# Side-chain replacements in a minibinder against bacterial acylphosphatase

The target was a bacterial acylphosphatase, a small enzyme that hydrolyzes acyl phosphates. Its site comprised two helices and neighboring loops, where nonpolar side chains lay among charged ones.

Target sequence: MKGPDMKAIRCQIRGHVQGVGFRYSARERAADLGLTGWVRNISGGRVEVFAQGESGMVDVFVTWLHDGPTAARVDHVDEVPANVDQRFAAFEIRV

Starting minibinder, 71 residues: VKLTFREQFERLAFLLRNETDPRKKARIRKQIREVMRRQQAARPIPTPPDPDAPPEEREEWIREYGRRAYQ

This is the structural model for those sequences.
Amino acid sequence: MKGPDMKAIRCQIRGHVQGVGFRYSARERAADLGLTGWVRNISGGRVEVFAQGESGMVDVFVTWLHDGPTAARVDHVDEVPANVDQRFAAFEIRV
Amino acid sequence: VKLTFREQFERLAFLLRNETDPRKKARIRKQIREVMRRQQAARPIPTPPDPDAPPEEREEWIREYGRRAYQ
């Protein structure tokens, strides 16, 4: 049986976002909000995130993504809807 | 009665979804960030990456948490 409204999002984050603890902070924030998925560094100095969980908590997480950790400068968040993937039981940092 | 951090986020998420005025939405987002800062300040420093992890992972951990971890 499905709980509250679930959704998934996929984001690419641009700016000064690598080398600033973004991935570790994202894992902490996602865990606090009960979200699963992953975060990774990708080419072009960007961070890519897949996050899923309660719709409201995903929205809170995306609000955080626009700021990131203290050392980051987030210039843009490209956000697209994604499908929930039940295979993720936690929020992981990927290579 | 005090709200947990989770309950504070739930309330703010509801307000954000139901607000249409951009200025009010910006204030709600600012409140979300403030709650996140308070939660972060109360959190223990996370365990560093495994020594076998790629070096860049430890370097990122140090940048984010190193000041607090090695005070």
């Amino acid at each position: 049986m499905k709980g509250p409204d679930m959704k998934a999002i996929r984001c690419q984050i641009r700016g000064h976002v690598q080398g600033v603890g973004f991935r570790y902070s994202a894992r902490e924030r996602a865990a606090d909000l009960g979200l699963t998925g992953w975060v990774r560094n990708i080419s072009g100095g960007r961070v890519e995130v897949f996050a899923q969980g309660e719709s409201g908590m995903v929205d809170v997480f995306v609000t955080w993504l626009h700021d990131g950790p203290t050392a980051a400068r987030v210039d843009h968040v490209d956000e697209v809807p994604a499908n929930v993937d039940q295979r993720f039981a936690a929020f992981e940092i990927r290579v | 009665v005090k709200l947990t951090f989770r309950e504070q986020f739930e309330r703010l998420a509801f307000l954000l979804r139901n607000e249409t005025d951009p200025r009010k939405k910006a204030r709600i987002r600012k409140q979300i960030r403030e709650v996140m800062r308070r939660q972060q300040a109360a959190r223990p420093i996370p365990t560093p990456p495994d020594p076998d992890a790629p070096p860049e992972e430890r370097e990122e951990w140090i940048r984010e948490y190193g000041r607090r971890a090695y005070q």

On the target, the helical part of the site spanned F22 to L33 and S55 to D67, with loops at G19 to G21 and P69 to A71. All structures and effects described here were computed, not measured. Each step was compared with the working design, the best variant so far, and only improvements were carried forward.

## Step 1: R33Y

R33Y, in binder helix 2, was predicted to destabilize the complex. Arginine had rested against target D67 and formed a salt bridge with it, whereas the variant could not be placed reliably. A bulky, uncharged ring may have suited this acidic neighbor poorly.

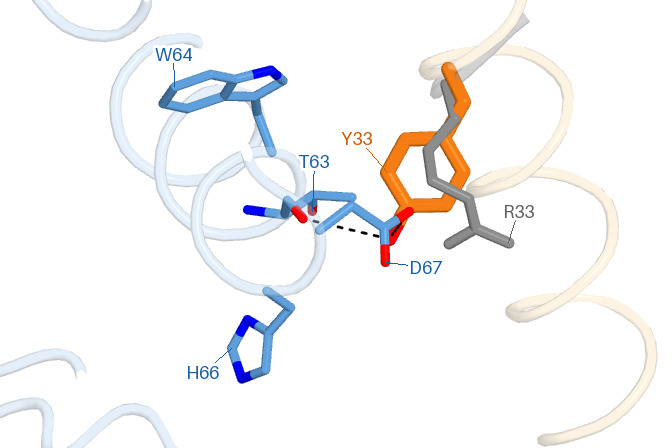
R33Y, with the old side chain in gray, the new one in orange, and target T63, W64, H66 and D67 in blue. In every panel, a dashed line is a polar contact in that particular model; some don't hold up in repeat predictions, and the text doesn't count them.

## Step 2: A13Y

With A13Y, in helix 1, predicted affinity decreased sharply. The alanine methyl group had sat against target G56, and no dependable binding geometry emerged with tyrosine. Glycine lets helices approach closely, which probably left no room for a ring.

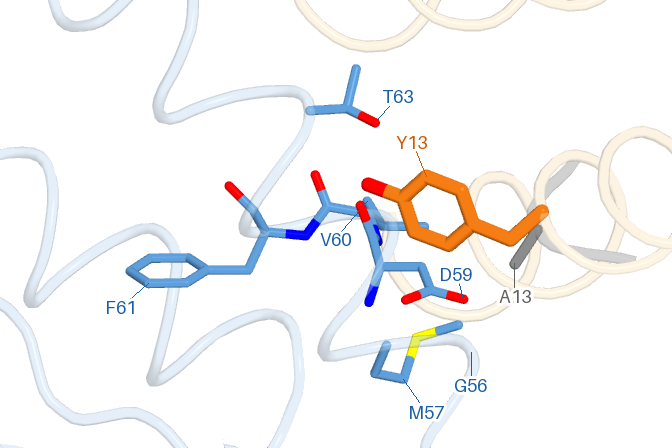
A13Y, superimposed on the earlier pose, near target G56, M57, D59 and V60.

## Step 3: Y65N

Y65N, in helix 3, left predicted affinity about the same. Tyrosine had hydrogen-bonded to target E28, while the shorter asparagine found no lasting partner, suggesting that the bond contributed little.

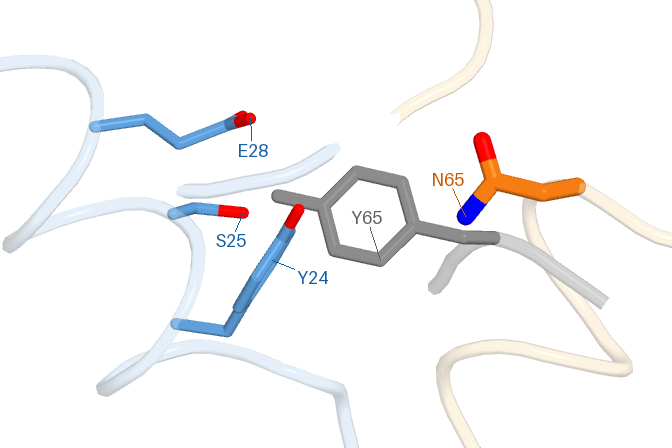
Y65N beside target Y24, S25 and E28.

## Step 4: R6M

The helix 1 replacement R6M had little effect on predicted binding. Methionine kept arginine's contact with target M57 and also reached target L33, but this added nonpolar packing brought no evident advantage.

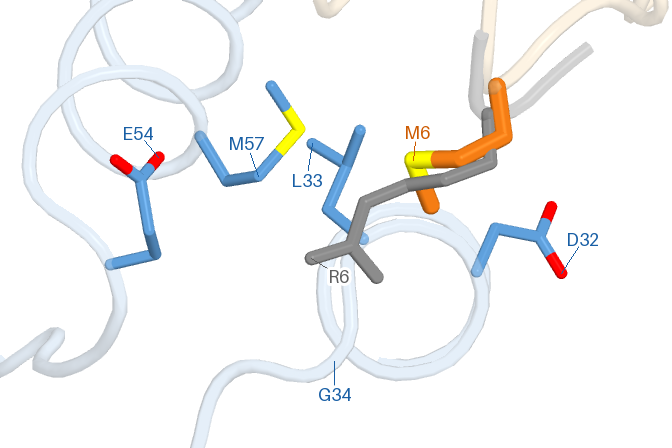
R6M near target L33, E54 and M57.

## Step 5: R33P and R43E

Together, R33P in helix 2 and R43E in the following loop left predicted stability essentially unchanged. Proline still touched target D67, without the salt bridge. Binder residue 43 traded salt bridges with target E28 and D32 for one with target R29, while lying near the like charge of D32. A gain at one position could have masked a loss at the other.

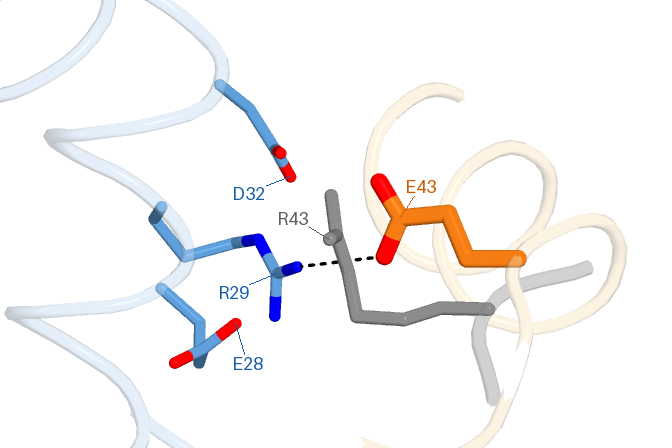
R43E among target E28, R29 and D32.

## Step 6: L16E

L16E, in helix 1, was predicted to diminish binding. Leucine had only grazed target T63, and the variant's placement was uncertain. So marginal a contact hardly explained the loss; leucine may instead have supported the binder's own fold.

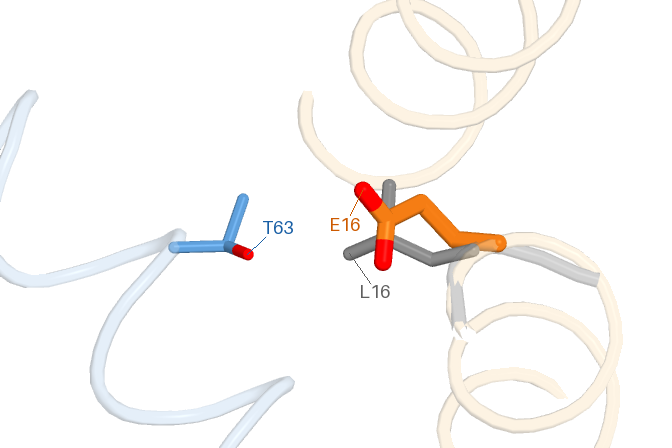
L16E, superimposed on the earlier pose, near target T63.

## Step 7: E64W

Predicted affinity scarcely moved with E64W, in helix 3. Glutamate had only brushed target S25, P69 and T70, and tryptophan made no persistent contact, so there was apparently little to lose.

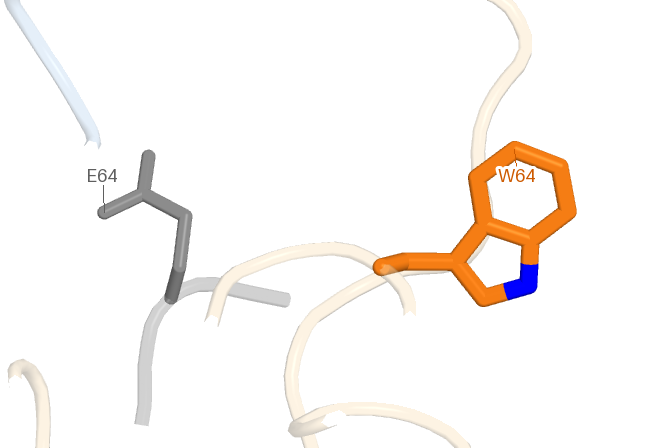
E64W, with the old binder overlaid on the new pose and no target residue close enough to draw.

## Step 8: R17E

The charge reversal R17E, in helix 1, was predicted to leave binding much as it was. It removed a hydrogen bond to target S55 and a salt bridge with target D59, but also a positive charge near target K7. Glutamate found no steady partner, although new contacts elsewhere, including a salt bridge from binder E57 to target R27, may have compensated.

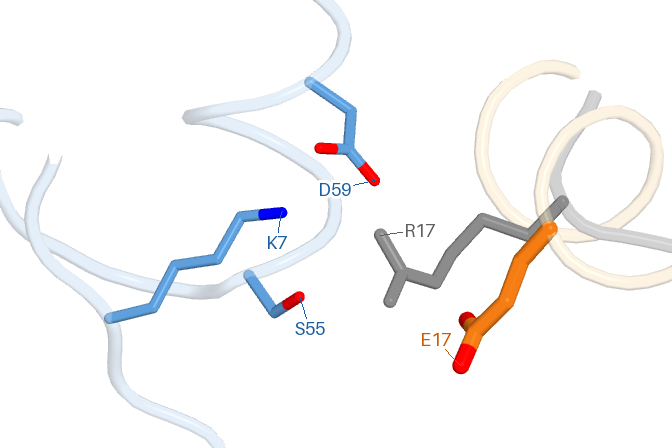
R17E near target K7, S55 and D59.

## Step 9: P49M and E64Y

Pairing P49M, in the loop before helix 3, with E64Y made no appreciable difference to predicted affinity. Binder position 49 had no regular target contact before or after, and tyrosine at 64, like tryptophan, did not engage the site.

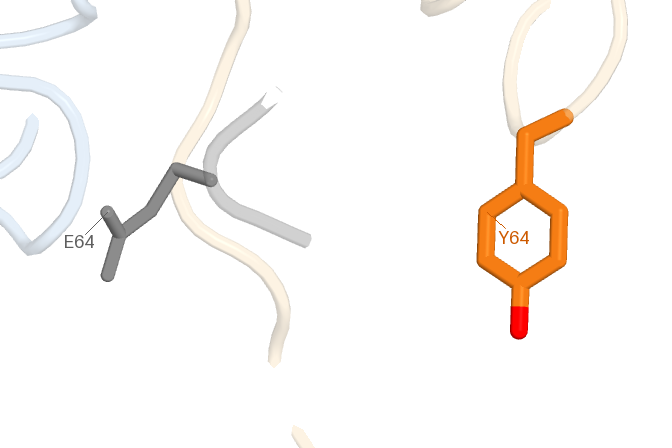
E64Y, with the old binder overlaid on the new pose and no target residue within drawing range.

## Step 10: E60A

E60A, in helix 3, was predicted to stabilize the complex and entered the working design. Glutamate had paired with target R23 and leaned on target Y24; alanine only skimmed target G21. Binder E56 took over the salt bridge, and binder Q39 gained a hydrogen bond to target R29, although some other contacts lapsed. The smaller side chain may have let helix 3 settle better against the glycine-rich loop.

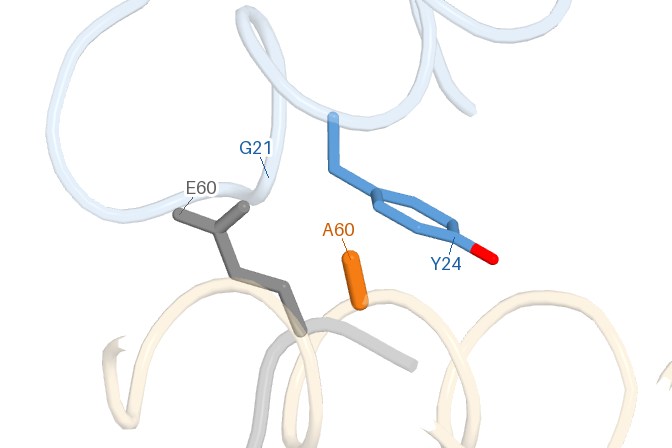
E60A near target G21 and Y24, with the old binder overlaid on the new pose.

## Step 11: R17Q

Predicted affinity increased with R17Q, which was retained. In the working design, arginine no longer held a steady contact, whereas glutamine hydrogen-bonded to target S55 and D59. Its neutral amide, both donor and acceptor, plausibly suited this polar patch better than either charge. A salt bridge also formed between binder R43 and target E28.

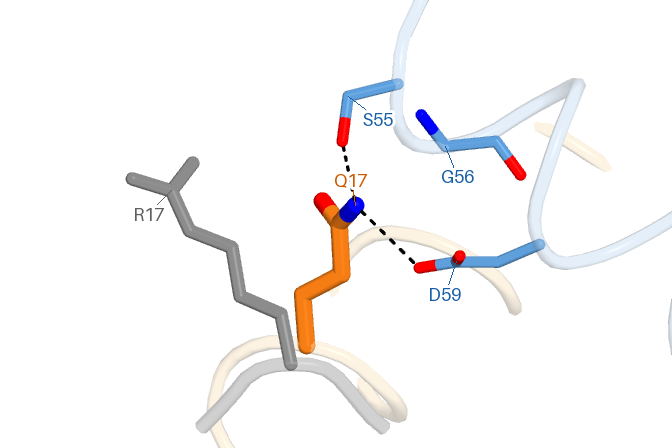
R17Q beside target S55, G56 and D59.

## Step 12: E64F

E64F was predicted to diminish binding. By now, glutamate was hydrogen-bonded to both the backbone and side chain of target T70, and phenylalanine offered only packing against target P69. Those bonds had been absent when tryptophan and tyrosine were tried, which may explain why only this aromatic replacement carried a cost.

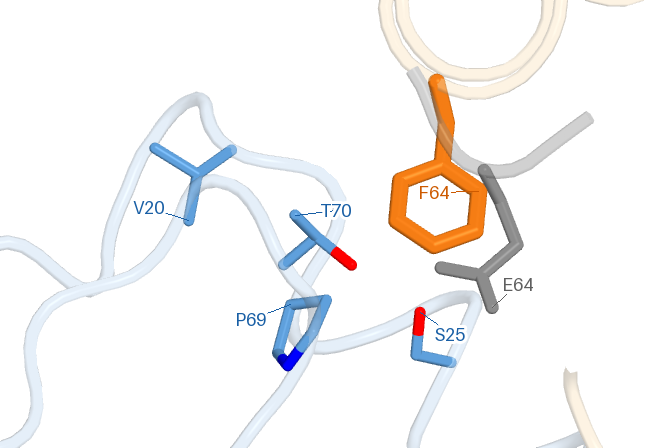
E64F near target P69 and T70, with the old binder overlaid on the new pose.

## Step 13: A13R and E64D

The combination of A13R and E64D was predicted to destabilize the complex severely. Alanine had contacted target G56 and glutamate target T70; the variant had no trustworthy pose. Crowding at binder position 13 would agree with A13Y, but the shorter acid at 64 could also have contributed.

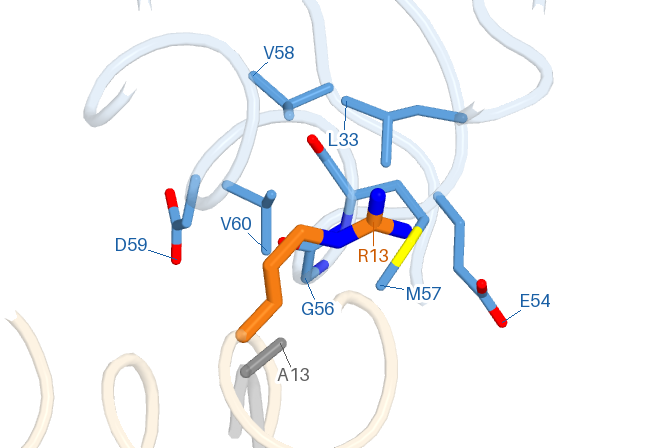
A13R, superimposed on the earlier pose, near target G56, M57 and V60.

## Step 14: M36E

A large decrease in predicted affinity followed M36E, in helix 2. Methionine had nestled against target R29, V60 and W64, with a backbone hydrogen bond to that arginine. Glutamate kept only the W64 contact and lay near acidic target D67. Burying a charge and approaching a like one were probably both costly.

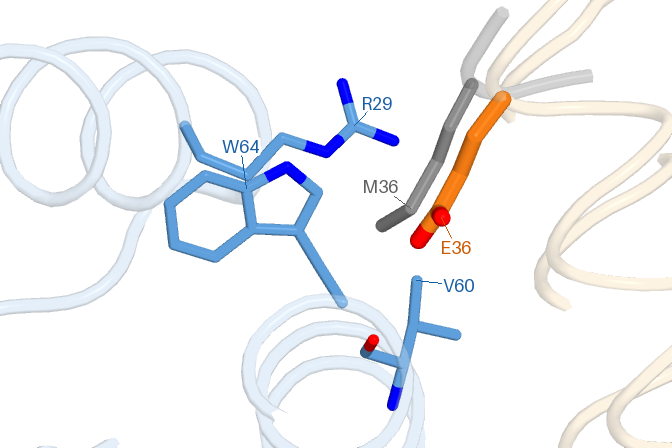
M36E among target R29, V60 and W64.

## Step 15: E56Y

E56Y, in helix 3, was predicted neither to boost nor to diminish binding appreciably. Glutamate had lain against target G19 and tyrosine lay against target R23 instead, apparently an even exchange.

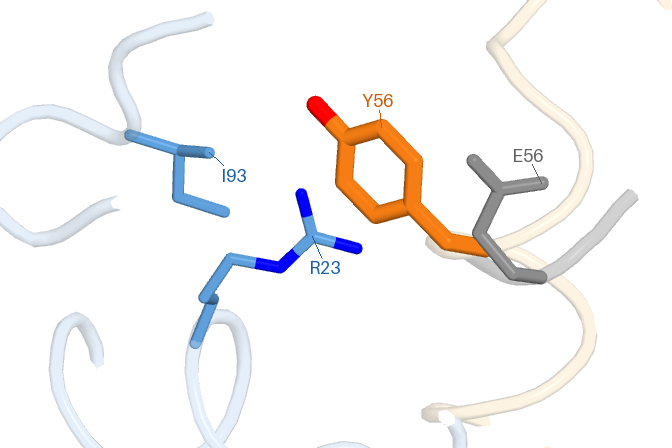
E56Y near target R23 and I93, with the old binder overlaid on the new pose.

## Step 16: R63A

R63A, also in helix 3, was predicted to boost binding and was carried forward. Arginine had pressed against target A71, while alanine made only glancing contact with target T70 and A71. No new interaction explained the gain, though removing a long, charged side chain may have eased the fit beside this loop.

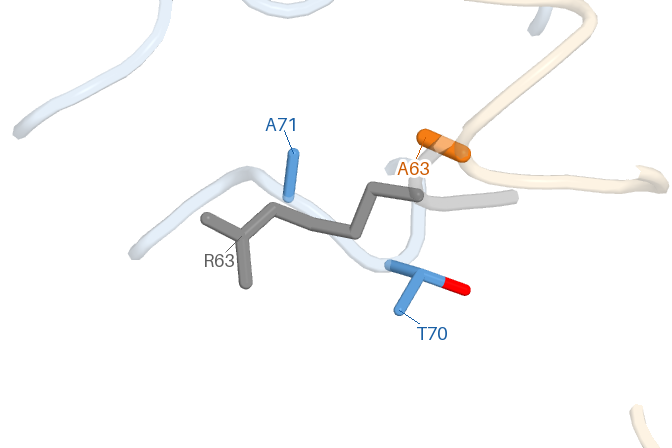
R63A beside target T70 and A71.

## Step 17: Q39D

With Q39D, in helix 2, predicted affinity decreased steeply. Glutamine's hydrogen bond to target R29 disappeared, and aspartate formed no lasting contact despite its complementary charge. Binder M36 also lost its hold on target R29 and V60. New contacts from binder Q40 and E57 apparently could not offset this disturbance of the central packing.

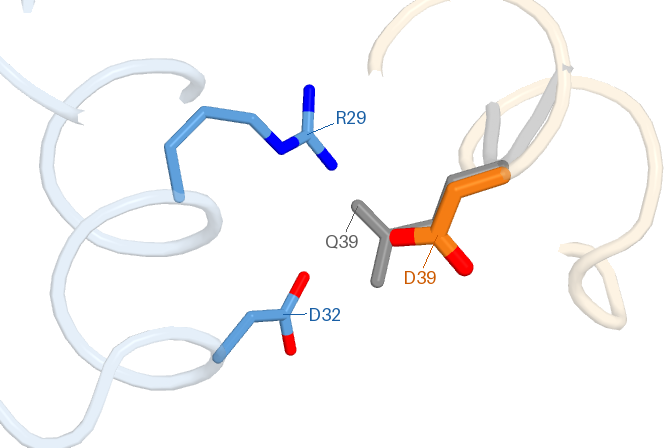
Q39D near target R29 and D32.

## Step 18: I32H

The helix 2 replacement I32H was predicted to diminish binding greatly. Isoleucine had fitted against target V60 and T63, and the variant yielded no reliable arrangement. A flat, polar imidazole was probably a poor substitute for a branched hydrocarbon on this surface.

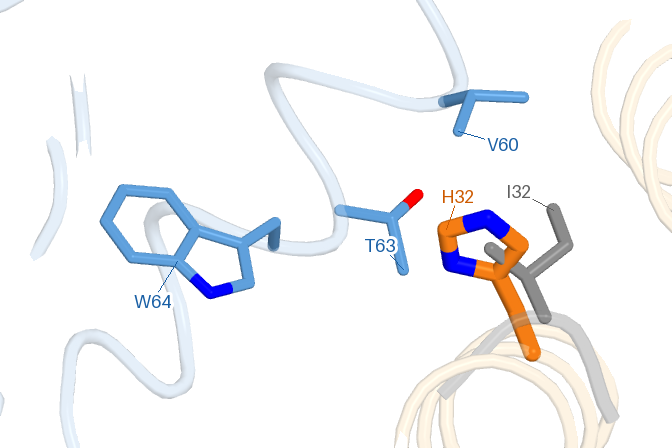
I32H near target V60, T63 and W64.

## Step 19: R6M and M36L

R6M and M36L together were predicted to stabilize the complex, and both were kept. Methionine at 6 preserved the contact with target M57, and leucine at 36 retained the backbone hydrogen bond and the packing against target R29, V60 and W64. Binder R29 lost contact with target T63. The earlier neutral result for R6M hinted that the less flexible leucine helped, but M36L was never tested alone.

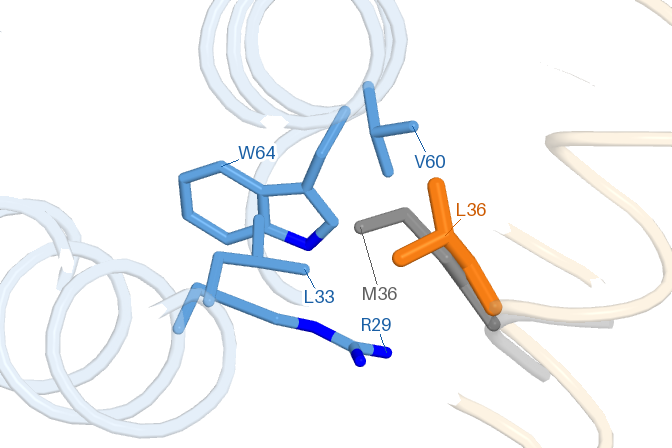
M36L among target R29, L33, V60 and W64.

## What the predictions favored

The best design carried R6M, R17Q, M36L, E60A and R63A. Its interface was modelled with confidence, and its predicted affinity was far above that of the start.

Final sequence: VKLTFMEQFERLAFLLQNETDPRKKARIRKQIREVLRRQQAARPIPTPPDPDAPPEEREAWIAEYGRRAYQ

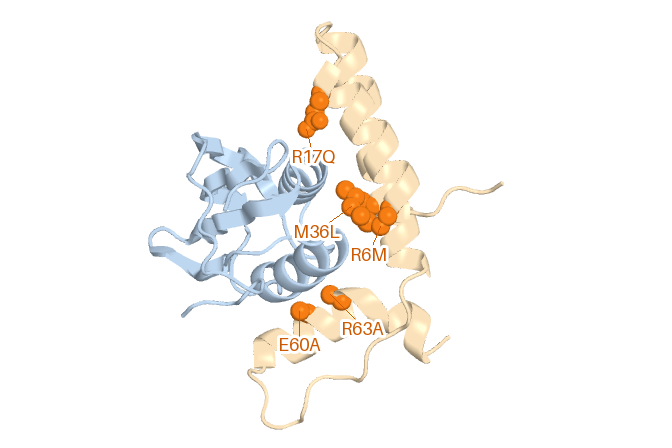
The final complex, with the target in pale blue, the binder in pale orange and side chains that differ from the start as orange spheres.

The predictions favored a nonpolar center, with binder F9, I32 and L36 covering target L33, M57, V60, T63 and W64, and a side chain as small as binder A13 opposite target G56. Around that center they favored neutral amides: binder Q17 for target S55 and D59, and binder Q39 for target R29. Binder R33 supplied a positive partner for target D67.

Along helix 3, the preferred pattern was alanine at 60 and 63, beside the target's loops, with glutamate at 64 bonding to target T70. Binder positions 6, 56 and 65 tolerated the replacements tried. The predictions argued against bulk at binder position 13, polar or charged groups at 32 and 36, glutamate at 16, tyrosine at 33, aspartate at 39, and an aromatic ring at 64 once its hydrogen bonds had formed.